# Side-chain changes at the interface of a nanobody with ribosomal protein bL17

The target was large ribosomal subunit protein bL17 of *Staphylococcus aureus*: MGYRKLGRTSDQRKAMLRDLATSLIISERIETTEARAKEVRSVVEKLITLGKKGDLASRRNAAKTLRNVEILNEDETTQTALQKLFGEIAERYTERQGGYTRILKQGPRRGDGAESVIIELV

The starting binder was a 124-residue nanobody: EVQLVESGGGLVQPGGSLRLSCAASGFDLDDGYDIGWVRRAPGKGEELVARISTFSGSTSYADSVKGRFTISADISKNTAYLQMNSLRVEDTAVYYCARIAVVPRTGGVAFLYWGQGTLVTVSS

A model of the two together, with the target as the first chain:
């Protein structure tokens, strides 16, 4: 007795988490709901742990989640999201063991009343 | 599946106005993403002309369009807009709606998803 909505909902949620995790690695601060922020926190802290390991196997594992989009800089140079994770982000947390993100509550939004938070890299 | 569909492009004279629309499907605009309008003129690279945080409503604009273009979003229709006023010949480009992320220290831009684009031609 399979149900069609479970498969579709799960795929949409996986894509949403990949996108939010990628956005958090790139922008280092995003606004979202508290529920989504807690899920994204788990994903991003695992990505940063992989970045700190730095080997090829860790890079391949991170690529299963982190979308490897290009960041276009003003001088027309580019950097990929994976290069940022395994470069400057990994170096930033060399001395830190976990706890790479924080969630700051902002109160409910008027529209739907969902709990609004900021999640950011520490 | 995430889709962004642009519409509203066309031929307009200098000084004229156009309003571009970007219909989103497969995600909600208020899911904590930035939406940007990006243009690509012939022989040139991509330029982010406008950005909106659909969660907070904050906006920013390229200097080349500041004061002339206005980005907005209608969460109930899941649609973003670009109002383009006082159009100039140099605004001629294909305009793309995109989900983006902006690097805080450098201003670098990543484009996570793009629409198919809508052509704006400003010519007398």
């Amino acid at each position: 007795m399979g149900y069609r909505k479970l498969g579709r909902t799960s795929d949409q949620r996986k894509a949403m988490l990949r996108d939010l995790a990628t956005s958090l690695i790139i922008s280092e601060r995003i606004e979202t709901t508290e529920a989504r922020a807690k899920e994204v926190r788990s994903v991003v802290e695992k990505l940063i742990t992989l970045g700190k390991k730095g080997d090829l196997a860790s890079r391949r594992n991170a690529a299963k989640t982190l979308r490897n989009v290009e960041i276009l800089n003003e001088d027309e140079t580019t950097q990929t999201a994976l290069q940022k994770l395994f470069g400057e982000i990994a170096e930033r947390y060399t001395e830190r063991q976990g706890g790479y993100t924080r969630i700051l509550k902002q109160g409910p939004r008027r529209g739907d009343g969902a709990e609004s938070v900021i999640i950011e890299l520490v | 599946e995430v889709q962004l569909v642009e519409s509203g492009g066309g031929l307009v004279q200098p000084g004229g106005s156009l309003r571009l629309s970007c219909a989103a499907s497969g995600f909600d605009l208020d899911d904590g993403y930035d939406i940007g309008w990006v243009r690509r003129a012939p022989g040139k690279g991509e330029e982010l002309v406008a950005r909106i945080s659909t969660f907070s409503g904050s906006t920013s604009y390229a200097d080349s369009v500041k004061g002339r273009f206005t980005i907005s979003a209608d969460i109930s229709k899941n649609t973003a807009y670009l109002q383009m006023n006082s159009l100039r010949v140099e605004d001629t480009a294909v305009y793309y709606c995109a989900r983006i992320a902006v690097v805080p220290r450098t201003g670098g831009v990543a484009f996570l998803y793009w629409g198919q684009g809508t052509l704006v031609t400003v010519s007398s």

All structures and binding outcomes described here were computed, and none was measured in an assay. Residues are numbered sequentially along each chain, without an antibody numbering scheme.

The site combined helices, strands and loops. In the starting model, the binder's CDR1 lay against target M16, D19, L20 and R36, and CDR2 against the strands bearing target E31 and R109. CDR3 stretched across target D19, I26 and S27 to I71, L72 and E88. Each candidate was built on the running best, initially this design.

## 1. L29→F and S53→N

As far as predicted binding went, this pair was neutral, and it was not retained. Binder position 29 in CDR1 made no steady target contact with either side chain. In CDR2, N53 rested against target E31, which serine had only grazed, without evident benefit.

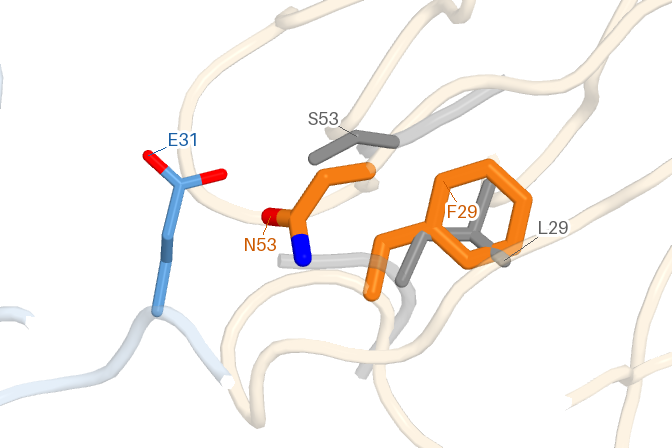
S53→N and L29→F with target E31, showing old side chains in gray, new ones in orange and target residues in blue. Dashes in these pictures mark polar contacts in a single prediction; a bond that most other predictions lack is treated as absent in the text.

## 2. S56→H and G108→F

With these mutations, the binder ended up binding far worse in the prediction. Binder S56 had hydrogen-bonded to target E31, and G108 in CDR3 had skimmed target I71, L72 and N73. The candidate could not be placed reliably, so crowding by the larger side chains remained a conjecture.

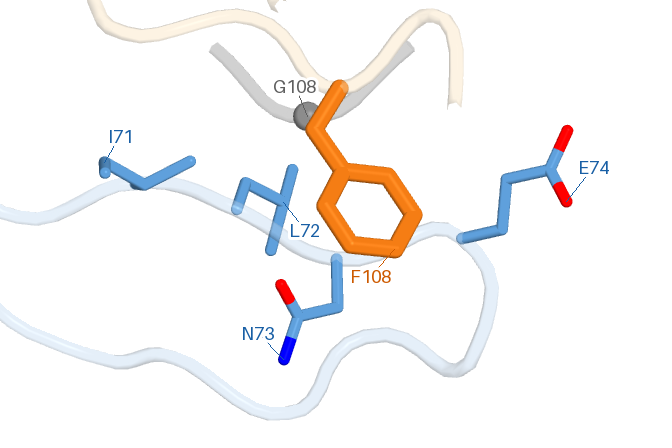
G108→F with target I71, L72, N73 and E74.

## 3. Y33→F and V102→I

The modelled complex bearing these mutations was about as tight as the running best, which stood. Binder F33 still lay against target D19 and L20 but lacked the tyrosine's hydrogen bond to the target M16 backbone, suggesting that this bond was dispensable. Binder I102, like valine, bonded to target S27 through its backbone.

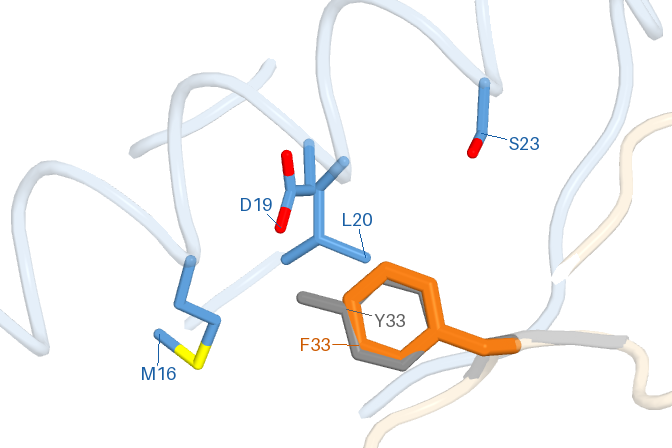
Y33→F with target M16, D19, L20 and S23.

## 4. F55→L and F111→Y

Evaluation of this pair suggested unchanged predicted binding, and neither mutation was kept. Binder F55 had covered target E31, T32, R109 and S116, whereas the smaller leucine met T32, T33 and R109. In CDR3, Y111 reached target L72, but binder D31 lost its salt bridge to target R36. Gains and losses may have cancelled.

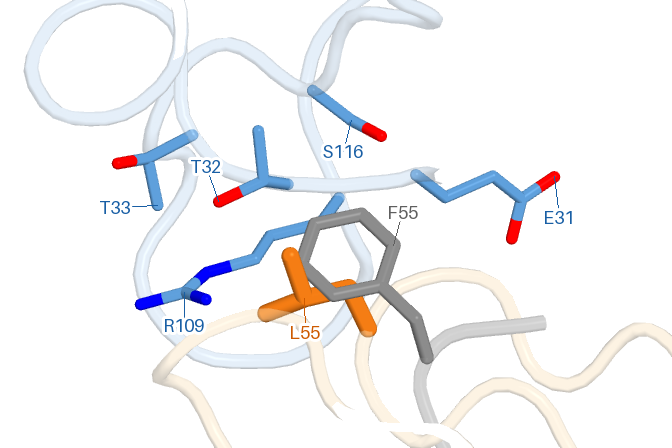
F55→L with target E31, T32, T33, R109 and S116.

## 5. G108→W and F111→Y

After these mutations, the complex was expected to form far less readily. Binder W108 pressed against target L72, while Y111 only brushed target V69. The backbone hydrogen bond between binder V109 and target L72 disappeared. Since Y111 had been tolerated in candidate 4, bulk at position 108 was the likelier cause.

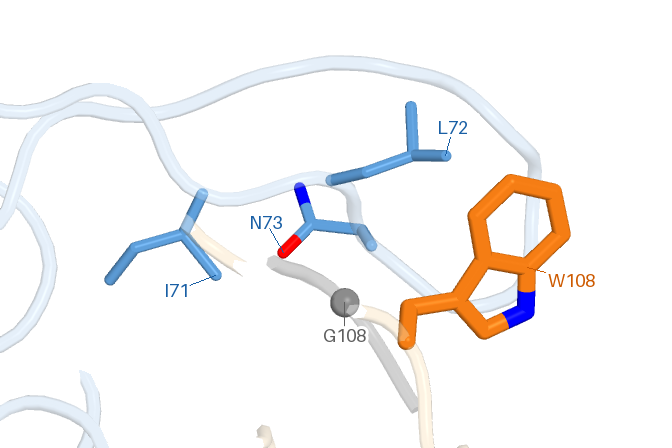
G108→W with target I71, L72 and N73.

## 6. Y33→G

With this mutation, the binder was predicted to bind slightly more strongly, and it became the running best. Removing the ring sacrificed its contacts with target M16, D19 and L20. However, binder D31 gained contact with target M16 and a backbone hydrogen bond to target T32, suggesting that a small residue let CDR1 settle more favorably.

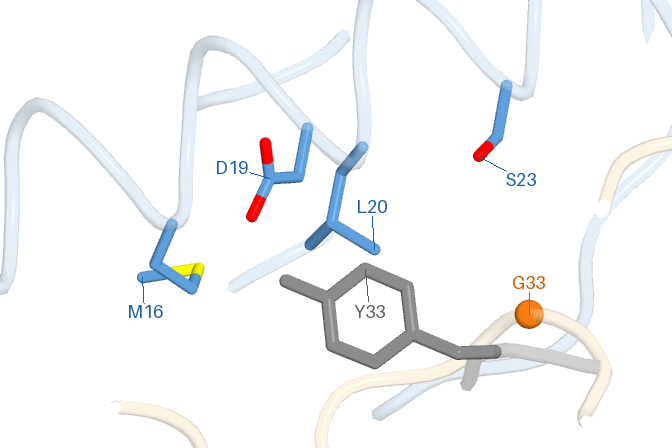
Y33→G with target M16, D19, L20 and S23.

## 7. G33→K and V102→S

For predicted binding, this pair was strongly detrimental. Binder K33 formed a salt bridge with target D19, and S102 preserved the backbone bond to target S27. Yet binder D31 lost its bond to target T32, and binder D30 its salt bridge to target R109. The new charge pair may have displaced CDR1, although the serine could also have contributed.

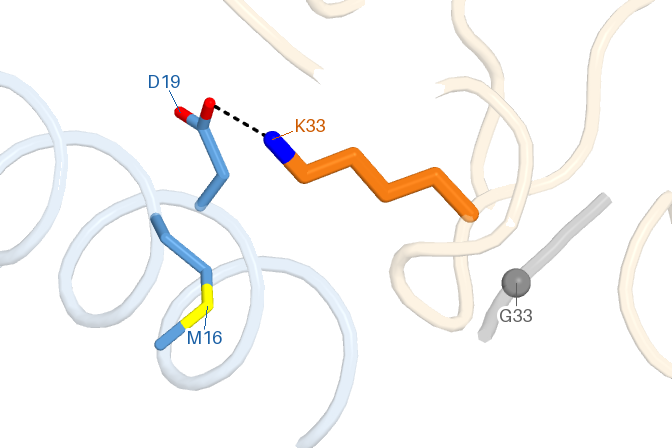
G33→K with target M16 and D19.

## 8. S56→H and P104→T

As for these mutations, the modelled binder ended up binding worse. Binder H56 kept a hydrogen bond to target E31, but neighboring S53 lost its own. In CDR3, T104 made little of the contact that proline had made with target S27. Either crowding in CDR2 or the loss of proline's rigidity could have been responsible.

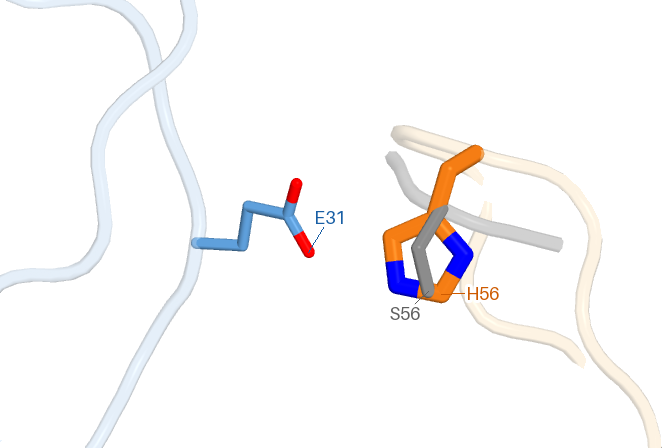
S56→H with target E31.

## 9. V102→S and V109→L

The complex bearing this pair was predicted to be looser than the running best. Both binder positions kept their backbone bonds, to target S27 and L72 respectively, so their own contacts did not explain the result. Elsewhere, binder S53 and S56 both lost their hydrogen bonds to target E31.

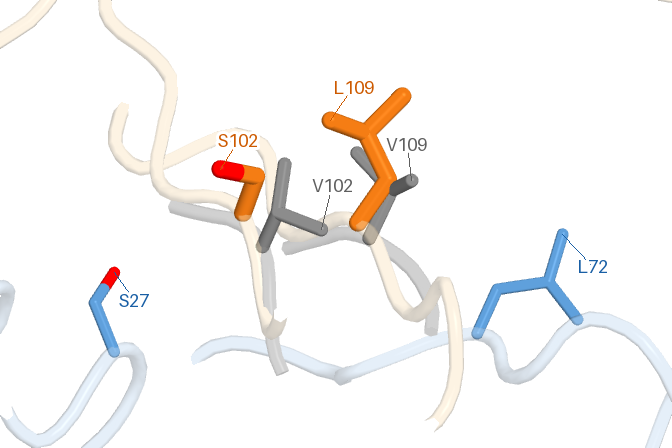
V109→L and V102→S with target S27 and L72.

## 10. S53→N and V102→I

The computation for this pair suggested unchanged binding, and the running best stood. Binder N53 gave up the serine's hydrogen bond to target E31, while I102 maintained the backbone bond to target S27. CDR1 also lost its salt bridges to target R8. The contacts did not reveal why these losses cost so little.

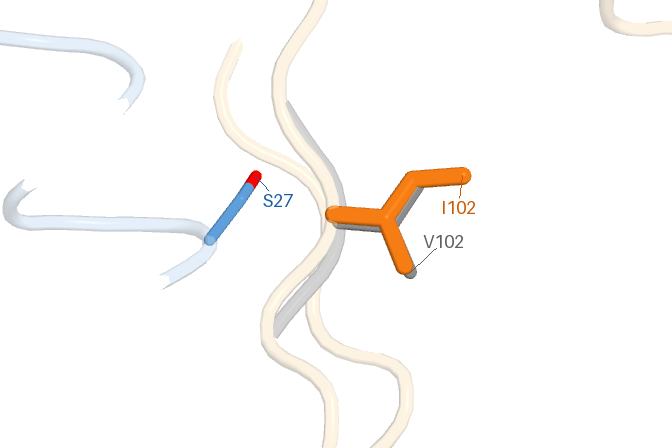
V102→I with target S27.

## 11. L29→F and S53→R

With these mutations, the complex was expected to form more readily, and both entered the running best. Binder R53 replaced a hydrogen bond to target E31 with a salt bridge, and binder P104 gained contact with target E28. A long, positive side chain plausibly suited the glutamate. Binder F29 again made no steady contact, but an indirect contribution could not be excluded.

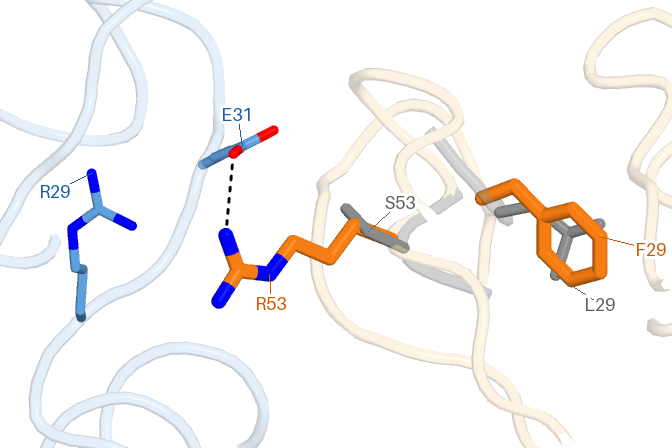
S53→R and L29→F with target R29 and E31.

## 12. D31→W and R105→K

So mutated, the binder was predicted to bind about as strongly, and the pair was set aside. Binder W31 exchanged salt bridges with target R8 and R36 for packing across target A15, M16, D19 and L20. Binder K105 lost the arginine's salt bridge to target E88. Added nonpolar contact may have offset the missing charge pairs.

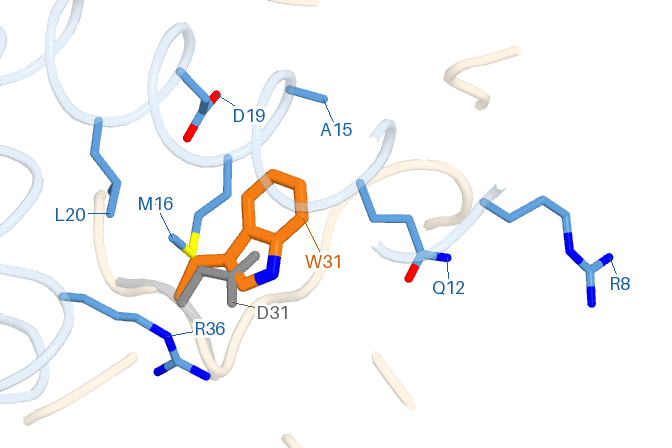
D31→W with target R8, Q12, A15, M16, D19, L20 and R36.

## 13. D30→V and D31→F

In terms of computed binding, these mutations were strongly detrimental. The two CDR1 aspartates had between them formed salt bridges with target R8, R36 and R109. Binder V30 and F31 made backbone hydrogen bonds, and the ring lay against target M16 and R36, but neither carried a charge. This basic patch was probably left short of acidic partners.

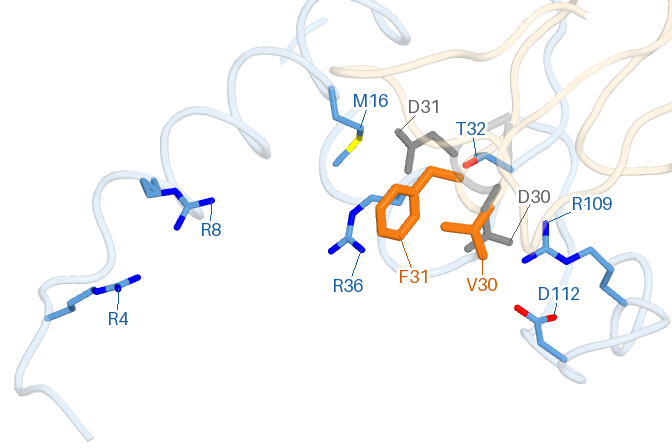
D31→F and D30→V with target residues including R8, M16, T32, R36 and R109.

## 14. G33→A and V103→A

With the two alanines, the binder ended up with slightly better predicted binding and became the running best. Binder A33 had no steady target contact, and A103 only grazed target I26, I71 and K84, where valine had packed against I71. Binder T106 gained packing against target N73. A subtle adjustment of the loops was possible, but the contacts did not clearly explain the gain.

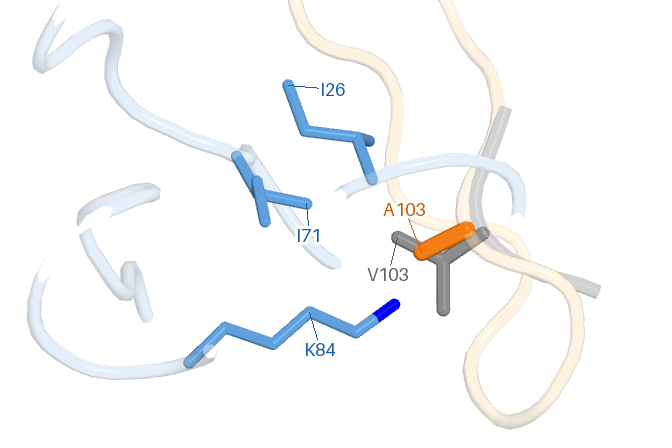
V103→A with target I26, I71 and K84.

## 15. F55→Y

The modelled complex bearing this mutation was likely no different in strength from the running best, which was kept. Binder Y55 preserved most of the ring's packing and added hydrogen bonds with target R110 and the A114 backbone. Binder D30 meanwhile lost its salt bridge to target R109 and gained one to target K5, so contacts appeared to be redistributed without net benefit.

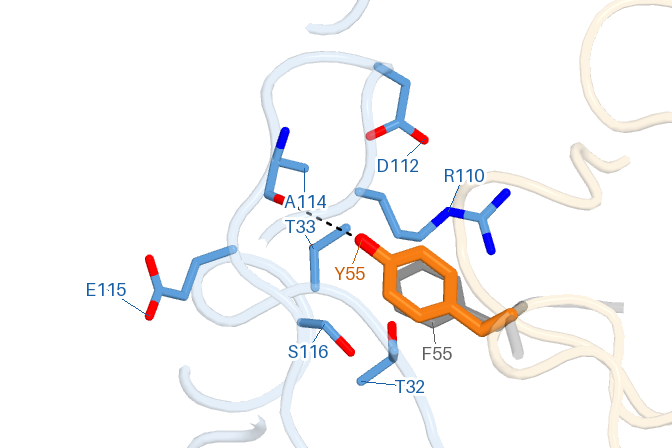
F55→Y with target residues including T32, T33, R110, A114 and S116.

## The final design and the preferences of the site

Candidate 14 was the best overall, with far better predicted binding than the start and a confidently modelled interface.

It carried L29→F, Y33→A, S53→R and V103→A: EVQLVESGGGLVQPGGSLRLSCAASGFDFDDGADIGWVRRAPGKGEELVARIRTFSGSTSYADSVKGRFTISADISKNTAYLQMNSLRVEDTAVYYCARIAVAPRTGGVAFLYWGQGTLVTVSS

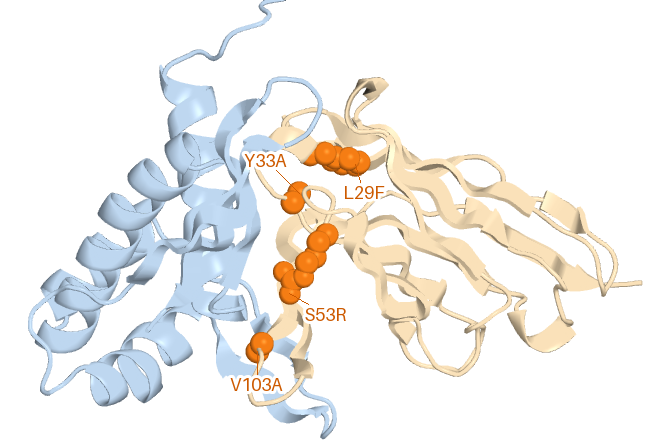
The final complex, with the target in pale blue, the binder in pale orange and side chains differing from the start as orange spheres.

The predictions favored acidic residues at binder positions 28, 30 and 31, facing target R8, R36 and R109, together with glycine or alanine at binder position 33. In CDR2, they favored an aromatic or leucine side chain at 55 and serine at 56, beside target E31 and T32. Binder R53 was favored in combination with F29, although its salt bridge was absent from the final model, where it lay near the like-charged target R29.

In CDR3, the modelled interface rested on R99, L112 and Y113 around target D19, on alanines 101 and 110 against target I26, and on P104 against target S27. Binder R105 paired with target E88, and the binder V109 backbone with that of target L72.

The predictions disfavored bulky aromatics at binder position 108 and the replacement of both D30 and D31 with nonpolar residues. Binder K33, H56, S102, T104 and L109 also appeared only in poorer candidates, although none was tested alone. Preserving backbone hydrogen bonds and complementary charges generally appeared a safer course than adding bulk.